# Designing a minibinder against ribosomal protein uL6

The target is uL6, a protein of the large ribosomal subunit, from Ralstonia pickettii.

Target sequence: MSRVGKAPIALPKGAEVNFAGGLLTVKGPLGTLTQPIHSLVKVNTDNGTITFAPADESREANALQGTMRALTANMVKGVTTGFERKLNLVGVGYRASVQGTALKLQLGFSHDVIHEMPEGVKAETPTQTEIIIKGSDKQKVGQVAAEVRGYRPPEPYKGKGVRYADERVILKETKKK

Starting binder, 63 residues: DEELREEKEEAKEQTEILEDILKKEDYYYYPNGDEIKLSKETAKKIHRLYKDTLENAERILAQ

A model of the two together, with the target as the first chain:
Amino acid sequence: MSRVGKAPIALPKGAEVNFAGGLLTVKGPLGTLTQPIHSLVKVNTDNGTITFAPADESREANALQGTMRALTANMVKGVTTGFERKLNLVGVGYRASVQGTALKLQLGFSHDVIHEMPEGVKAETPTQTEIIIKGSDKQKVGQVAAEVRGYRPPEPYKGKGVRYADERVILKETKKK
Amino acid sequence: DEELREEKEEAKEQTEILEDILKKEDYYYYPNGDEIKLSKETAKKIHRLYKDTLENAERILAQ
């Protein structure tokens, strides 16, 4: 039994919630997100809180209740505070900049990489080697960050590439060829 | 020229991997052991990036 899954989610100032037609909608200063709620999960949106309960005593209902609560907590945070993921570029000549709504990367390919941001996600480049991916949807922010890193992930000998700022890159010893 | 030959070999390997990913349409990519589920658009971009890099390296080394 998960105590976190049953705890109410308090709506901060500026956040509104609506549950209708099986869809939970959360609106805040940074946007609006919706989430279908599984039929095995009961939702109550009373008095500035959101609560979840399983519809029956099954293991599936209990697991889904915890999942729906966790996803909803992320939605509330996303539309009020936002999510971000920071990336660093390591390597001579590796650079990043923003061009309009796109992220431009110089990663040693014969052409620059142009990555268009999906709706609700933006990139910032505080320096030419730092990227911050921001948005209200945690999944979208994570996916964009993963794809940007995926263009040139850290290689295991020199660590050159795009890495998460909090990533621990373990380097291998150089093998003699 | 040794760095260029290494770049060529990497680009050739990655081009073949991305061609298979695009053919299978499941878009799971493991560039350094980490799994990334790519969008179709991003997979096409990575494929083009490596293919163009391969062709450029081949052109230079043939001189």

The site includes a target helix carrying Q143, E147, R149 and Y151, the loop after it, and a neighbouring stretch from F109 to I114. The binder meets it mainly with two strands and its second helix. All structures and outcomes here come from computational prediction, and no binding has been measured. Each trial modifies the incumbent, the best design so far.

## Trial 1

Q: What do E7S in the binder's first helix, L38E in a loop and T42I in its second helix do?

A: Predicted affinity falls. I42 still touches target E147 but loses threonine's hydrogen bond to it and the contact with Y151. E38 brings negative charge near E147, while S7 only grazes the target. Either change near E147 could be responsible.

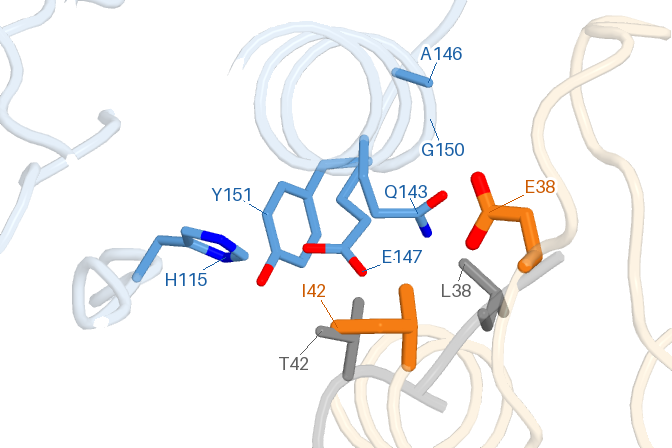
T42I and L38E near target E147 and Y151, with old side chains gray, new ones orange and target residues blue. Here and below, any dashes link polar atoms that lie close in one sampled model; the discussion ignores those that don't recur across predictions.

## Trial 2

Q: How does the binder fare with Y29W in its first strand, plus T42M and A57Y in its second helix?

A: It is predicted to bind better and becomes the incumbent. M42 gives up the hydrogen bond to target E147, but its flexible side chain lies against both E147 and Y151. Binder K45 gains a hydrogen bond to Y151. W29 and Y57 make only glancing contacts, so methionine is a plausible contributor, though it is not isolated.

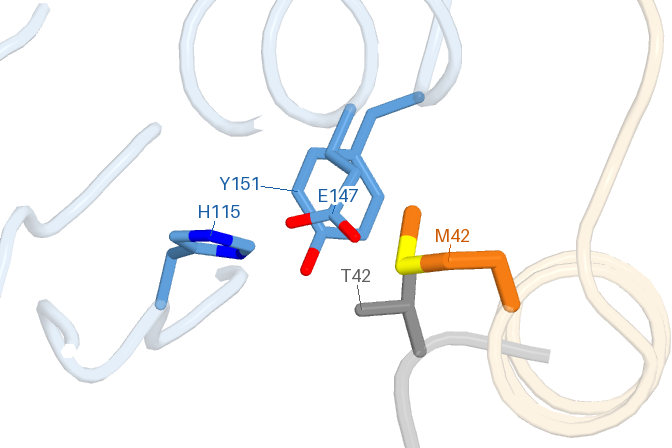
T42M beside target H115, E147 and Y151.

## Trial 3

Q: What follows from two aromatic substitutions, I36F in the second strand and L49Y in the second helix?

A: The pair is predicted to diminish binding. F36 trades target P153 for G142, Q143 and A146, and Y49 adds target H111. Meanwhile, binder D34 loses its salt bridge to R149, and binder D52 stops resting against H111. The larger rings may displace useful neighbours.

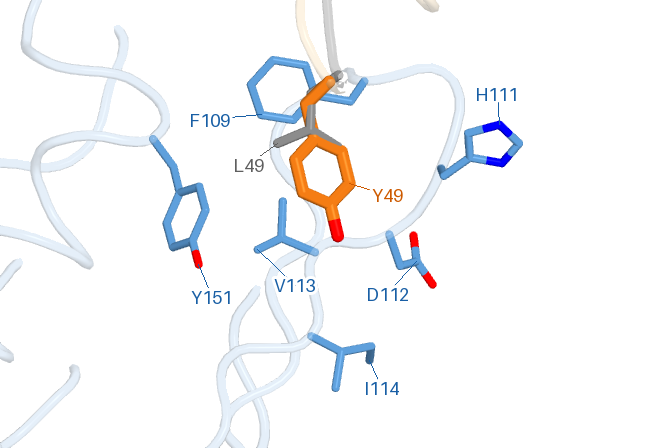
L49Y among target F109, H111, V113 and Y151.

## Trial 4

Q: What happens with W29L and P31R, both in the first strand?

A: Predicted affinity rises, and both are carried forward. R31 keeps proline's contact with target P153 and reaches E155, despite approaching the positively charged R152. L29 only brushes P153. The added reach may help, but the two effects cannot be separated.

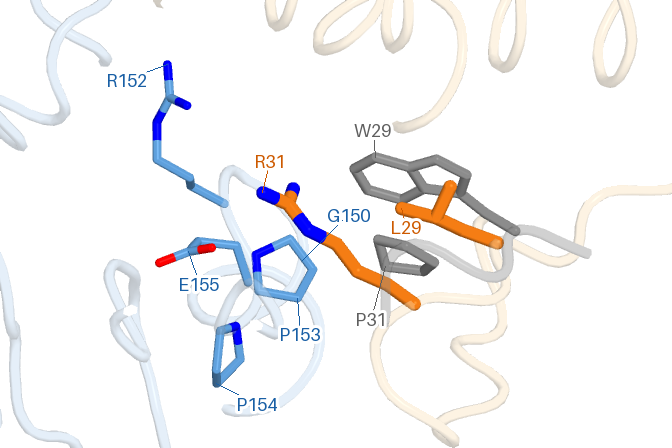
P31R and W29L near target R152, P153 and E155.

## Trial 5

Q: How do the polar substitutions I36N, in the second strand, and I46T, in the second helix, play out?

A: Predicted affinity is far lower. N36 loses contact with target P153, although T46 still meets Y151. The binder shifts, and its R31 leaves P153 and E155. The nonpolar isoleucines probably help seat the strand and helix.

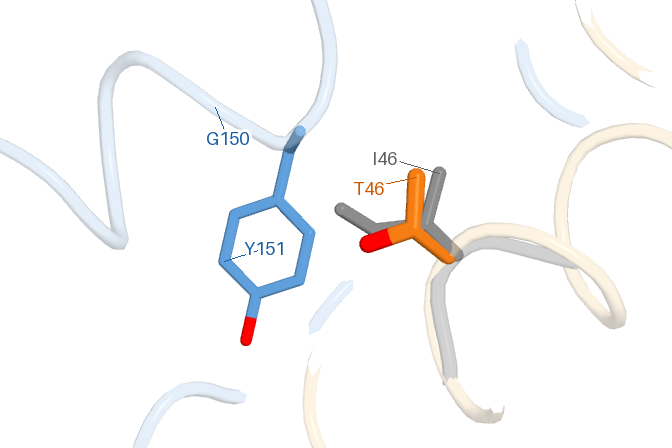
I46T beside target G150 and Y151.

## Trial 6

Q: What if E6Y in the first helix accompanies R31M in the first strand?

A: The design is predicted to bind far worse. Y6 makes a new hydrogen bond to target E155, and M31 lies against R149, G150 and P153. Binder D34, however, loses its salt bridge to R149, which may outweigh those gains.

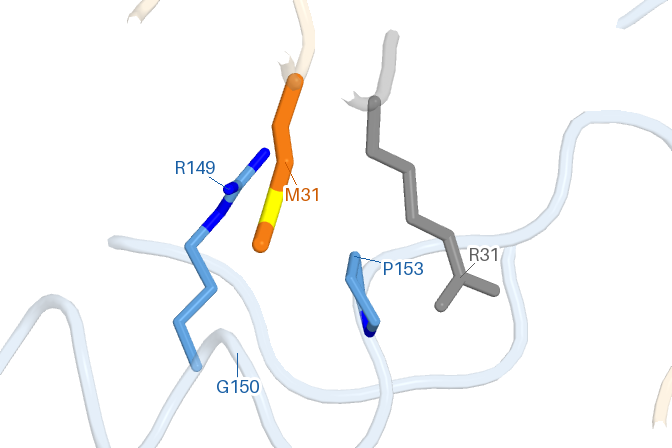
R31M near target R149, G150 and P153, with the old binder laid onto the new pose.

## Trial 7

Q: What does L49H in the second helix do alone?

A: Predicted affinity is about the same, so the incumbent stays. H49 keeps target F109 and V113 but exchanges Y151 for H111, while binder D52 loses its hold on H111. The gains and losses appear to balance.

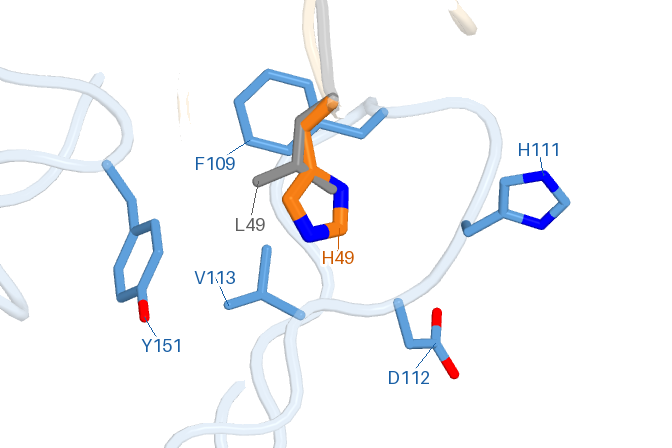
L49H among target F109, H111, V113 and Y151.

## Trial 8

Q: And if L49H comes with T15V in the first helix and R31V in the first strand?

A: Again predicted affinity hardly moves, and none is kept. V15 has no lasting target contact, and H49 behaves as before. V31 gives up target E155 but touches R149 and hydrogen-bonds to it through the binder backbone. Binder I36 and Y50 lose contacts with P153 and R152 respectively, perhaps offsetting that.

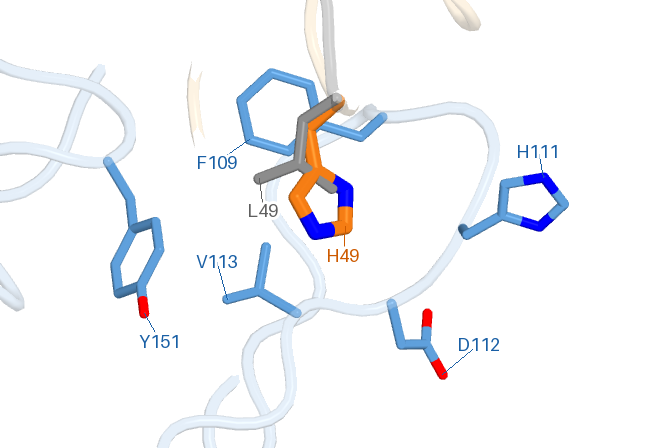
L49H with target F109, H111, V113 and Y151.

## Trial 9

Q: What comes of D34Q in the second strand, with I46Q and Y50F in the second helix?

A: Predicted affinity falls steeply. Neutral Q34 offers target R149 a hydrogen bond in place of a salt bridge. F50 keeps target F109 but loses R152. Q46 still meets Y151 and adds a hydrogen bond to the G150 backbone, which may be poor compensation for the lost charge pair and nonpolar bulk.

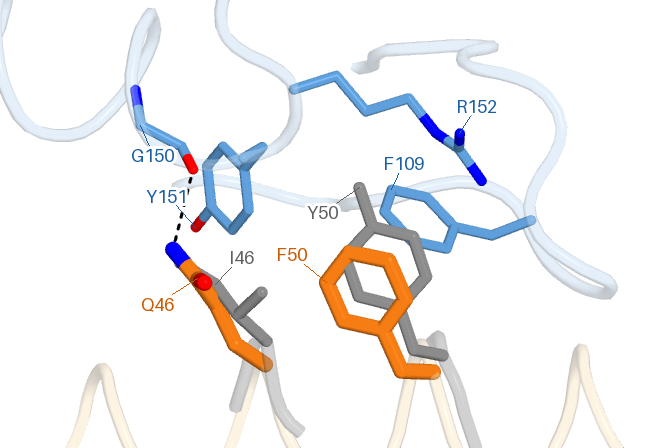
Y50F and I46Q near target F109, G150, Y151 and R152.

## Trial 10

Q: How does the same strand and helix pair respond to D34Y, K45E and Y50E?

A: These are predicted to diminish binding greatly. Y34 and E45 both disengage, removing the salt bridge to target R149 and the hydrogen bonds to Y151 and the I114 backbone. E50 pairs with target R152, but binder E10 loses that same partner, so the new salt bridge seems merely to replace an old one.

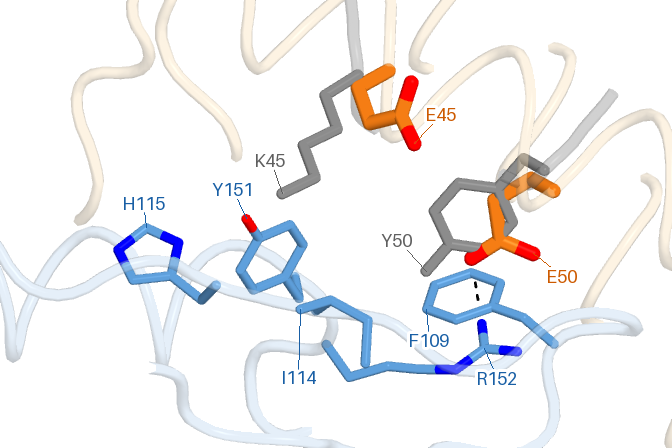
Y50E and K45E near target F109, I114, Y151 and R152.

## Trial 11

Q: What about N32I, in the loop between the strands, with M42K in the second helix?

A: Predicted affinity is much lower. K42 forms a salt bridge with target E147 but leaves Y151. I32 touches target P153 and lacks the amide that could hydrogen-bond to the I170 backbone. The binder shifts and its E10 parts from R152, suggesting a disturbance beyond the two sites.

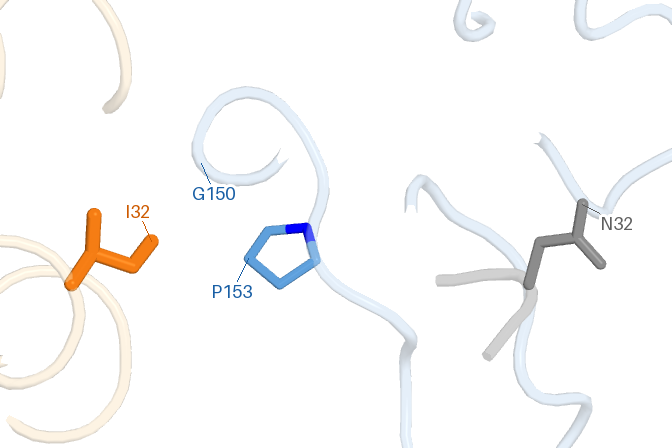
N32I near target G150 and P153, with the old binder laid onto the new pose.

## Trial 12

Q: What does the first-strand substitution R31V do by itself?

A: It is predicted to boost binding slightly, giving a new incumbent. V31 rests against target R149 and P153, and its backbone hydrogen-bonds to R149. Binder N32 now hydrogen-bonds to E167 and the R168 backbone, and binder I36 moves from P153 to A146. Removing a positive charge beside target R152 may also help.

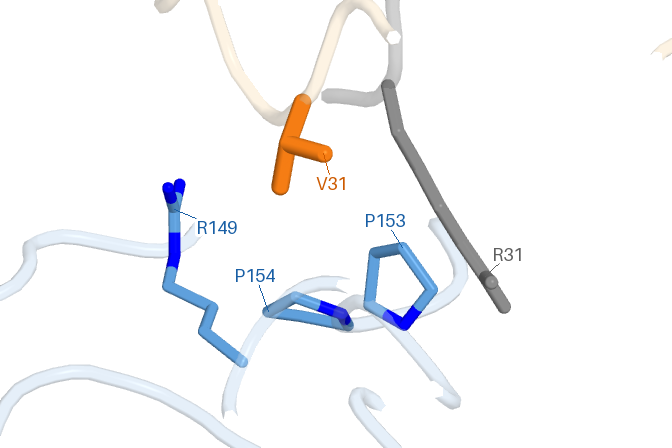
R31V near target R149, P153 and P154, with the old binder laid onto the new pose.

## Trial 13

Q: What is the effect of T53G and N56E, further along the second helix?

A: The variant is predicted to bind far worse. It cannot be placed reliably on the target, so its contacts are unknown. In the incumbent, T53 touches target F109 and hydrogen-bonds to the S110 backbone, while N56 only skims S110. Glycine removes the side chain and tends to loosen helices, a possible explanation.

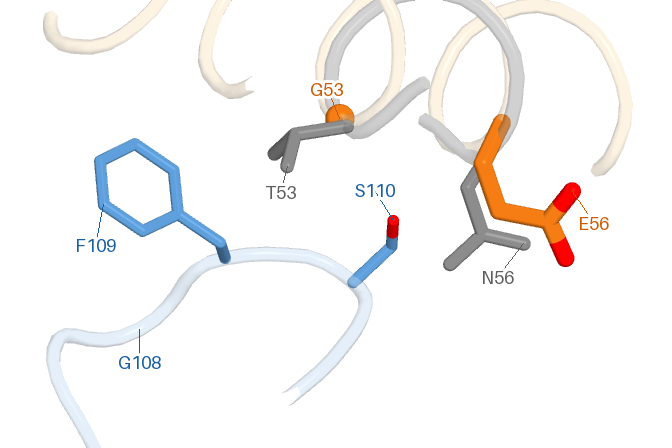
T53G and N56E beside target G108, F109 and S110.

## Trial 14

Q: What does lengthening an acidic side chain in the second helix, D52E, do?

A: Predicted affinity is essentially unchanged, and the incumbent keeps D52. Its contacts with target H111 give way to a hydrogen bond from the E52 backbone to S110, and binder E6 gains a salt bridge to K158. This looks like an even trade.

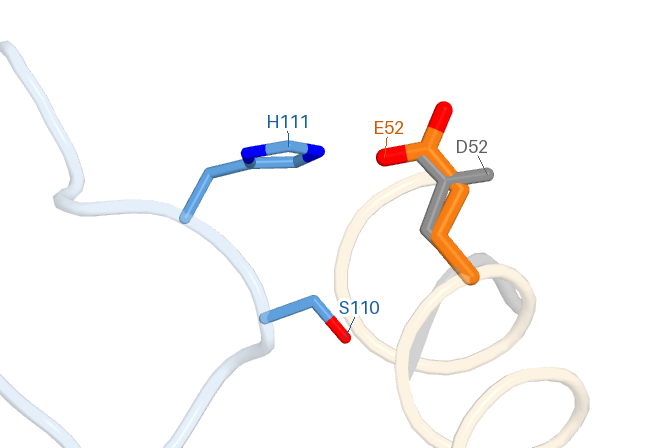
D52E beside target S110 and H111.

## Trial 15

Q: What results from E7Y in the first helix, V31Q in the first strand and Y50V in the second helix?

A: Predicted affinity falls sharply. No trustworthy arrangement emerges, so new contacts cannot explain it. Valine may be too short to replace Y50, which meets target F109 and hydrogen-bonds to the Y151 backbone, but the other substitutions could matter too.

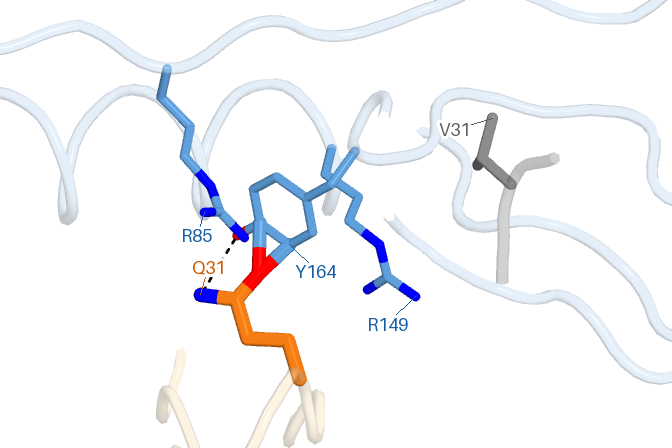
V31Q near target R85, R149 and Y164, with the old binder laid onto the new pose.

## What this target wants

The best design comes from trial 12. It carries Y29L, P31V, T42M and A57Y relative to the start, and is predicted to bind far better, with a confidently modelled interface.

Final binder: DEELREEKEEAKEQTEILEDILKKEDYYLYVNGDEIKLSKEMAKKIHRLYKDTLENYERILAQ

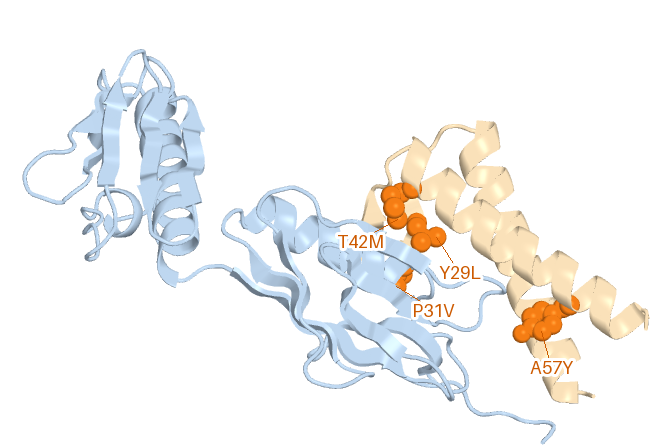
The final complex, with the target pale blue, the binder pale orange and side chains that differ from the start as orange spheres.

The predictions favor a helix that covers target F109, V113 and Y151 with largely nonpolar side chains: binder M42, I46, L49 and Y50. Binder K45 and T53 border this patch with hydrogen bonds to the target backbone. Histidine at binder position 49 and glutamate at 52 are tolerated without benefit.

Along the binder's strands, the predictions favor compact V31 against target R149 and P153, a hydrogen-bonding N32 and an aliphatic I36. Acidic binder residues D34 and E10 pair with target R149 and R152.

The warnings come from combined substitutions and are therefore tentative. The predictions favor keeping the D34 salt bridge and K45, and avoiding polar replacements for I36 and I46, larger rings at 36 and 49, glycine at 53, and side chains at 42 that lose touch with target Y151.